# An antibody against a lysine-bearing loop of an EF-hand protein

A lysine projects from a polar loop of the target, an EF-hand domain-containing protein from Anolis, into a cluster of aromatic and acidic antibody side chains. The binder is an antibody Fv that covers this loop and parts of the neighboring helices. Every structure and effect described here comes from computational prediction rather than measurement.

Target sequence: MTKTKMETVADNIIDMFHNYSGQSKDSEKDTLDPVEFKKMIEVELPHFVKQVRDPKALENFFAKVDGNKNKHINFEEFMKLFGEFVVLSHEKFHHQEGGPHDHPHHH

Starting design: VH: EVQLVQSGAEVKKPGESLKISCKGSGYTDTMFWIGWVRQMPGKGLEWMGVIYLDDSDARYSPSFQGQVTISADKSISTAYLQWSSLKASDTAMYYCARTRAMKTDSGVEYYMDVWGKGTTVTVSS VL: QSVLTQPPSASGTPGQRVTISCSGSSSNIGSNDVYWYQQLPGTAPKLFIYRNDRRPSGVPDRFSGSKSGTSASLAISGLRSEDEADYYCAATDSSTDAVVFGTGTKVTVL

Folding the sequences together gives this model.
Amino acid sequence: MTKTKMETVADNIIDMFHNYSGQSKDSEKDTLDPVEFKKMIEVELPHFVKQVRDPKALENFFAKVDGNKNKHINFEEFMKLFGEFVVLSHEKFHHQEGGPHDHPHHH
Amino acid sequence: EVQLVQSGAEVKKPGESLKISCKGSGYTDTMFWIGWVRQMPGKGLEWMGVIYLDDSDARYSPSFQGQVTISADKSISTAYLQWSSLKASDTAMYYCARTRAMKTDSGVEYYMDVWGKGTTVTVSS
Amino acid sequence: QSVLTQPPSASGTPGQRVTISCSGSSSNIGSNDVYWYQQLPGTAPKLFIYRNDRRPSGVPDRFSGSKSGTSASLAISGLRSEDEADYYCAATDSSTDAVVFGTGTKVTVL
Repeated sequence: MTKTKMETVADNIIDMFHNYSGQSKDSEKDTLDPVEFKKMIEVELPHFVKQVRDPKALENFFAKVDGNKNKHINFEEFMKLFGEFVVLSHEKFHHQEGGPHDHPHHH
Repeated sequence: EVQLVQSGAEVKKPGESLKISCKGSGYTDTMFWIGWVRQMPGKGLEWMGVIYLDDSDARYSPSFQGQVTISADKSISTAYLQWSSLKASDTAMYYCARTRAMKTDSGVEYYMDVWGKGTTVTVSS
Repeated sequence: QSVLTQPPSASGTPGQRVTISCSGSSSNIGSNDVYWYQQLPGTAPKLFIYRNDRRPSGVPDRFSGSKSGTSASLAISGLRSEDEADYYCAATDSSTDAVVFGTGTKVTVL
């Protein structure tokens, strides 16, 4: 059976999680550590990083990820953090003054 | 994108020393593992060991412990495989591979996701 | 040295399904995940299956892996001439923390 478009997206996310695990010295199976997670974001989503309009929000997000240095990020936590980052990148400043101008998003 | 560049083919005599290299590129840091795999002519794959570049922590297959030295120079993202005294039975293809290492309940698991092209080593009188 | 046991050869015609068995023990396949590597003639091995049944990006979906107990299997559906290669299973053995490879299977496309 051919997978649907959304099933392919889900598989790609799962495969990306595994592609960045197991690099750190003390990696645990089925986890990312914070360094691996940040590396994934920076290597795989550089345009999403540039799209973040509030640089302090980006700093706080990565500071939160770094604060979990003794924690391994399982897939459930990964999905939550990944979702938070995508929302951060997709959101405009809540109070964009001067107009509704919105740039086209690219993948 | 990680690429692994291995040193050129070697022709040696028994008793000589040898050091072959594997340079990683496409990473901006040294926090990754490089493994070594031997393939004798016409034979299968044999895992020799692995090293973490950042701290030079080397781990060996029992079959190769004491037979070779695995080392690293993190300043140039390079792992090495060395023999102090080659034997004719060391004639083989030697691959390096970026290795994923994961702690489990039963110990550690490894797998190799990026491979170098190999270095042919020939040891003959 | 511990090895995982594979048949030395397997063959099929284009479009057929070929399976390759891999037999181990409780300390390797029974305890840890299985990986598969393809080695085309004269080239380095390439990871084809990781974590028993997942495919890296770029590996066709006609390749599939499975594991049961102390055995694993690689299946190639829709066999093509480009699949002619040696295939090796691998797993870490918990008694040594060392990777053990299978004996290798040469797949021939008739």

Numbering is sequential along each chain, not by an antibody scheme. Each variant is compared with the baseline, the best design up to that point.

## The heavy chain along the target loop

The first variant changes heavy-chain phenylalanine 32 to arginine and arginine 100 to lysine. Phe32, in CDR1, grazes target Gln23. Arg100, in CDR3, hydrogen-bonds to target Asn19 and the backbone of Asn19 and Ser21, and rests against Gly22. For this pair, predicted binding is steady, and the baseline stays. Arg32 lies against Gln23, and Lys100 keeps the backbone bonds, probably because it is another long, positive donor. Gains and losses elsewhere may cancel.

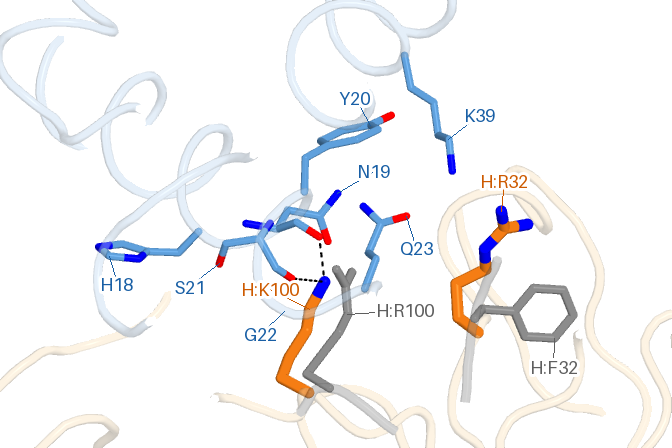
Heavy-chain arginine 100 to lysine and phenylalanine 32 to arginine near target Asn19, Ser21 and Gln23, with old side chains gray, new ones orange and target residues blue. Each close-up shows one of several predicted models, with close polar atoms joined by dashes; a bond that most other predictions lack is treated as absent in the text.

The next variant combines heavy-chain aspartate 55 to threonine, aspartate 57 to serine and arginine 100 to lysine. Both CDR2 aspartates form salt bridges with target Lys25, while Arg100 holds the start of the loop. The predicted effect on binding is strongly unfavorable. The complex cannot be modelled reliably. Since Lys100 was tolerated before, the likelier cause is the loss of negative charge around Lys25.

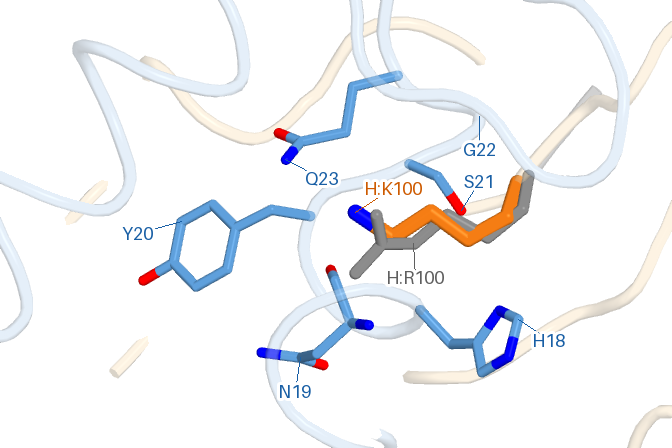
Heavy-chain arginine 100 to lysine, overlaid on the baseline pose beside target Asn19, Ser21 and Gly22.

Heavy-chain arginine 100 to threonine comes with glutamate 109 to aspartate. Arg100 bonds to target Asn19 and Ser21, and Glu109, also in CDR3, pairs with target Lys29. With these mutations, the binder is predicted to grip far worse. No dependable pose emerges. The shorter aspartate may struggle to reach Lys29, though threonine could also be responsible.

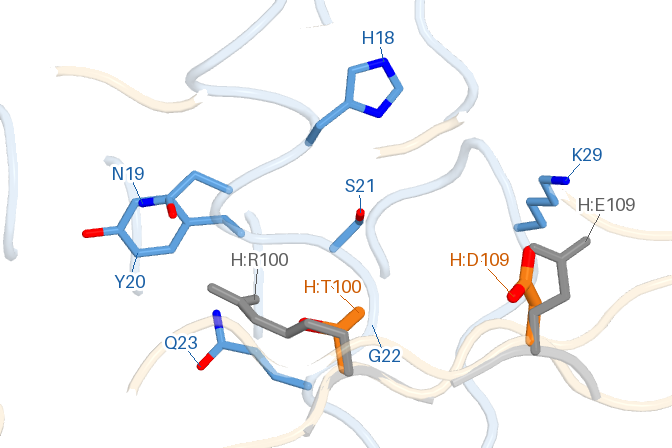
Heavy-chain arginine 100 to threonine and glutamate 109 to aspartate, overlaid on the baseline pose near target Asn19, Ser21 and Lys29.

Another variant changes heavy-chain aspartate 55 to glycine, arginine 100 to leucine and glutamate 109 to tryptophan. The original residues engage target Lys25, the Asn19–Gly22 stretch and Lys29, respectively. This variant shows much poorer predicted binding. Its placement is uncertain, but removing an acidic partner from each lysine is a plausible cause.

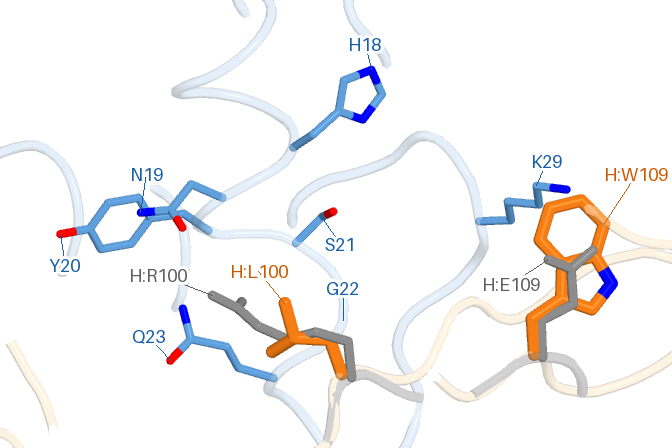
Heavy-chain arginine 100 to leucine and glutamate 109 to tryptophan, overlaid on the baseline pose near target Asn19, Gly22 and Lys29.

Next, heavy-chain tyrosine 52 to asparagine accompanies arginine 100 to leucine. Tyr52, in CDR2, lies against target Ser24 and Lys25 and bonds to the Lys25 backbone, while Arg100 meets Asn19 through Gly22. Following these mutations, the complex shows severely impaired predicted binding. There is no trustworthy structure to inspect. Asparagine removes a ring from beside Lys25, and leucine brings a nonpolar group to a polar surface, so either could contribute.

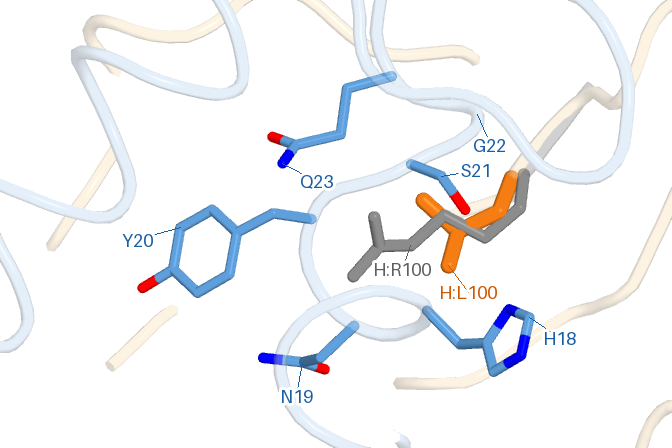
Heavy-chain arginine 100 to leucine, overlaid on the baseline pose beside target Asn19, Ser21 and Gly22.

Heavy-chain arginine 100 to asparagine is then tried alone, replacing the side chain that bonds to target Asn19 and Ser21. For this mutation, predicted binding is higher, and the variant becomes the baseline. Asn100 keeps only the contact with Gly22, while heavy-chain Met31 gains a backbone hydrogen bond to target Lys39. The arginine's bonds are evidently dispensable, and a compact polar residue may let the antibody settle more comfortably.

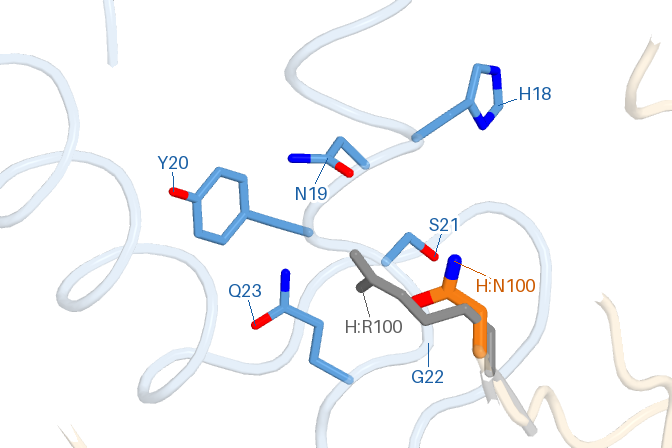
Heavy-chain arginine 100 to asparagine beside target Asn19, Ser21 and Gly22.

## Around target Lys29

Light-chain aspartate 33 to glutamate lengthens a CDR1 residue that forms a salt bridge with target Lys29. The predicted effect on binding is unfavorable. Glu33 keeps the bridge and lies against the lysine, but light-chain Arg54 loses its contacts with target Ile14 and Asp15. The extra length may nudge the light chain away from that helix.

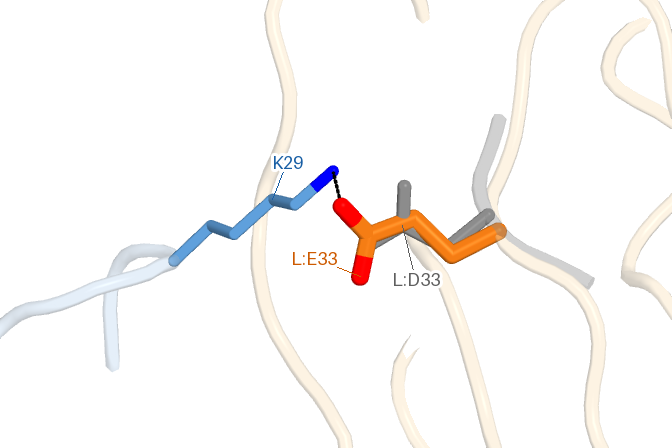
Light-chain aspartate 33 to glutamate beside target Lys29.

Heavy-chain tyrosine 52 to histidine is paired with methionine 102 to glutamine. Tyr52 contacts target Ser24 and Lys25, and Met102, in CDR3, lies along Lys29. With this pair, the binder is predicted to grip much worse. His52 stays against Lys25 and bonds to the Gln23 backbone. Gln102 still touches Lys29 and adds hydrogen bonds to Ser21, but heavy-chain Glu109 no longer presses against Lys29. Methionine may suit the lysine's hydrocarbon stem better, although neither mutation is isolated.

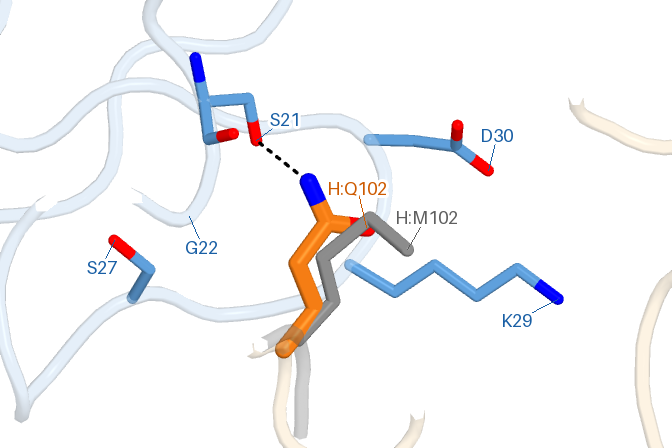
Heavy-chain methionine 102 to glutamine near target Ser21, Lys29 and Asp30.

Heavy-chain tyrosine 52 to histidine, at the contact with target Ser24 and Lys25, now joins light-chain arginine 51 to histidine. Arg51, in CDR2, bonds to target His18, forms a salt bridge with Asp30 and touches the similarly charged Lys29. The double-histidine variant shows far poorer predicted binding. It yields no reliable pose, so the contacts cannot explain the drop.

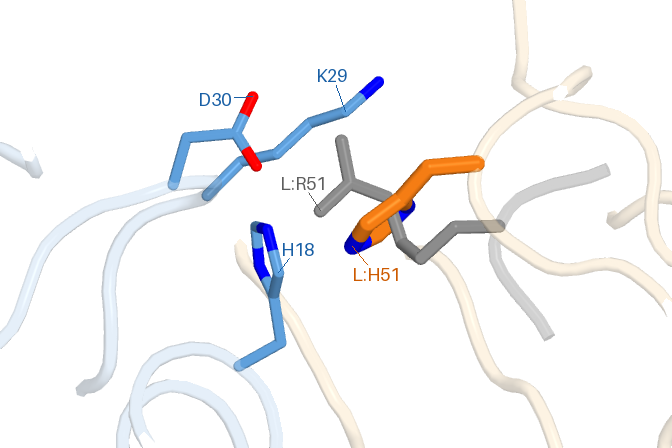
Light-chain arginine 51 to histidine near target His18, Lys29 and Asp30.

## Target Lys25 and the start of the loop

Heavy-chain aspartate 55 to tyrosine replaces a residue that touches target Lys25 and pairs with its charge. Following this single mutation, the complex shows greatly impaired predicted binding. The model finds no convincing arrangement. Lost charge is the simplest explanation, since variants with the small threonine or glycine here also fare badly, though bulk may add to the cost.

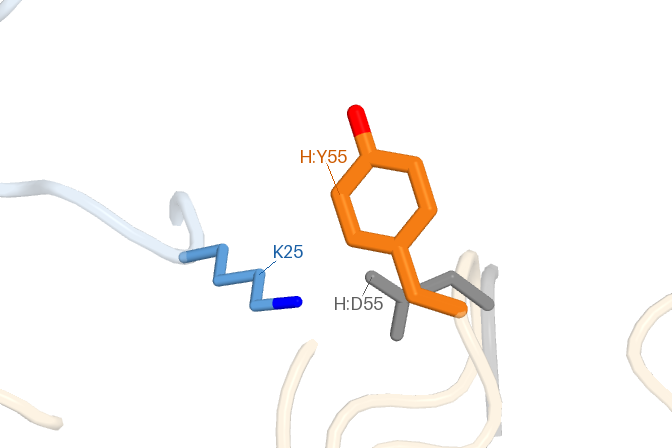
Heavy-chain aspartate 55 to tyrosine, overlaid on the baseline pose beside target Lys25.

The next variant changes heavy-chain tyrosine 52 to histidine, asparagine 100 to histidine and alanine 101 to glycine. Tyr52 meets target Ser24 and Lys25, Asn100 touches Gly22, and Ala101 bonds to Gly22 backbone to backbone. For this trio, predicted binding is higher, and all three mutations enter the baseline.

His52 contacts Lys25 and the Gln23 backbone. His100 rests on Asn19 and Gly22 and bonds to the Ser21 backbone, while Gly101 preserves the bond to Gly22. Heavy-chain Met31 gains contacts with target Gln23, Ser24 and Glu36. The loop may fit more snugly, but no single mutation can be credited. His52 also appears in much weaker predicted binders, so its value probably depends on its company.

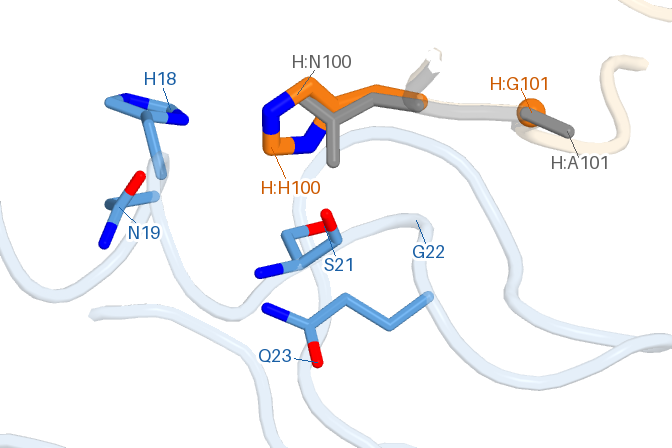
Heavy-chain asparagine 100 to histidine and alanine 101 to glycine near target Asn19, Ser21 and Gly22.

Heavy-chain aspartate 55 to tryptophan comes with arginine 98 to aspartate. Asp55 pairs with target Lys25, and Arg98, at the base of CDR3, bonds to target Asn19. The predicted effect on binding is highly unfavorable. No credible pose results. This fits a need for acid at position 55, although reversing the charge at 98 could also hurt.

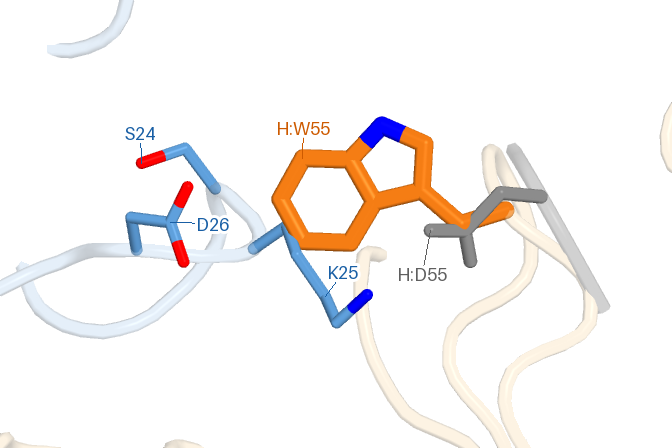
Heavy-chain aspartate 55 to tryptophan, overlaid on the baseline pose near target Ser24, Lys25 and Asp26.

## Light-chain CDR2 and the edges of the site

Light-chain arginine 51 to histidine is now combined with light-chain serine 57 to tyrosine. Arg51 contacts target His18 and Asp30, while Ser57 only brushes Asp15. With this pair, the binder is predicted to grip better, and both mutations join the baseline. His51 rests against His18 without the former hydrogen bond or Asp30 salt bridge, and Tyr57 merely skims Asn12 and Asp15. These contacts do not explain the gain. His51 and heavy-chain His52, unfavorable together earlier, are tolerated in this background.

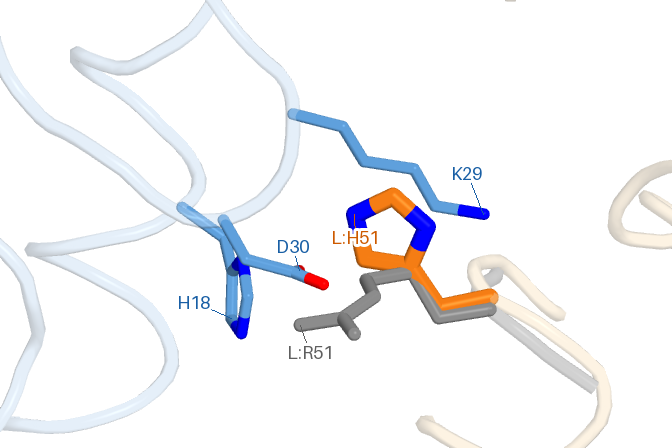
Light-chain arginine 51 to histidine near target His18, Lys29 and Asp30.

Heavy-chain phenylalanine 32 to glutamate and lysine 103 to leucine are combined with light-chain tyrosine 57 to aspartate. Phe32 grazes target Gln23, and Tyr57 skims Asn12 and Asp15. Lys103 lies against target Asp26 and Glu28, forms a salt bridge with Asp26, and makes backbone bonds to Ser27 and Lys29. This variant shows much poorer predicted binding. Its pose is unresolved. Leucine cannot pair with Asp26, and the added acids may be repelled by nearby target carboxylates, but these effects cannot be separated.

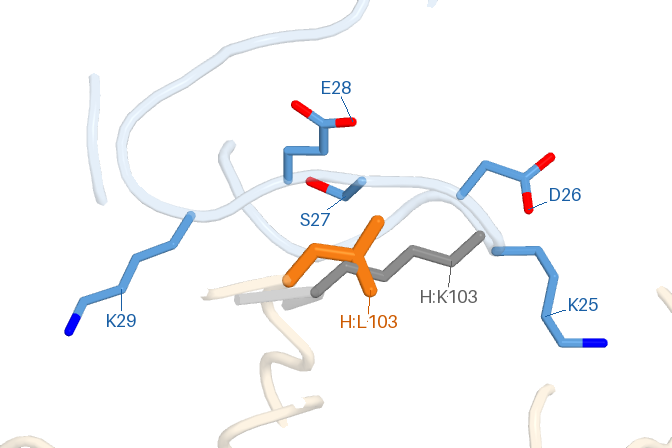
Heavy-chain lysine 103 to leucine, overlaid on the baseline pose along target Lys25 through Lys29.

## The whole interface

The best design carries heavy-chain His52, His100 and Gly101 with light-chain His51 and Tyr57. Its interface is modelled with confidence, and it is predicted to bind far better than the starting design.

Final design: VH: EVQLVQSGAEVKKPGESLKISCKGSGYTDTMFWIGWVRQMPGKGLEWMGVIHLDDSDARYSPSFQGQVTISADKSISTAYLQWSSLKASDTAMYYCARTHGMKTDSGVEYYMDVWGKGTTVTVSS VL: QSVLTQPPSASGTPGQRVTISCSGSSSNIGSNDVYWYQQLPGTAPKLFIYHNDRRPYGVPDRFSGSKSGTSASLAISGLRSEDEADYYCAATDSSTDAVVFGTGTKVTVL

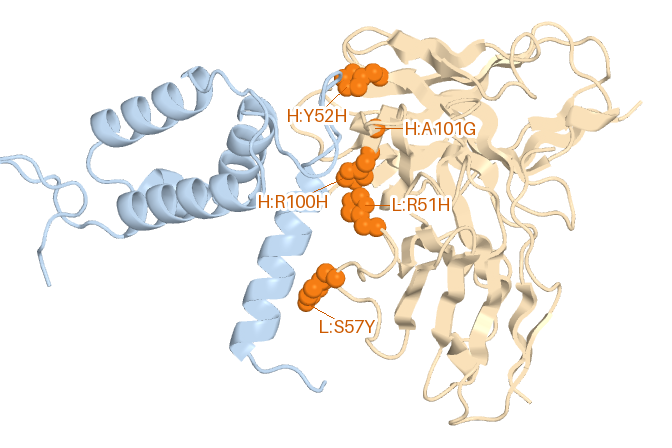
The final complex, with the target pale blue, the binder pale orange and side chains that differ from the start as orange spheres.

The predictions favor acidic partners for the target's loop lysines. Lys25 sits among heavy-chain Asp55, Asp57, Trp33 and His52, with the clearest evidence supporting Asp55. Lys29 pairs with heavy-chain Glu109 and light-chain Asp33, and lies against heavy-chain Met102. Heavy-chain Lys103 complements target Asp26 and bonds to the loop backbone.

Near target Asn19 through Gly22, the predictions favor a compact polar residue at heavy-chain 100, either asparagine or, alongside His52 and Gly101, histidine. On the flanks, light-chain Tyr50, His51 and Arg54 cover the helix bearing Asp15 and His18, while heavy-chain Asp29 and Met31 meet the helix bearing Lys39.

The predictions argue against removing the acid at heavy-chain 55 or lengthening light-chain Asp33. Replacing heavy-chain Glu109, Met102 or Lys103, or putting leucine or threonine at 100, also looks risky, though that evidence comes only from combined mutations.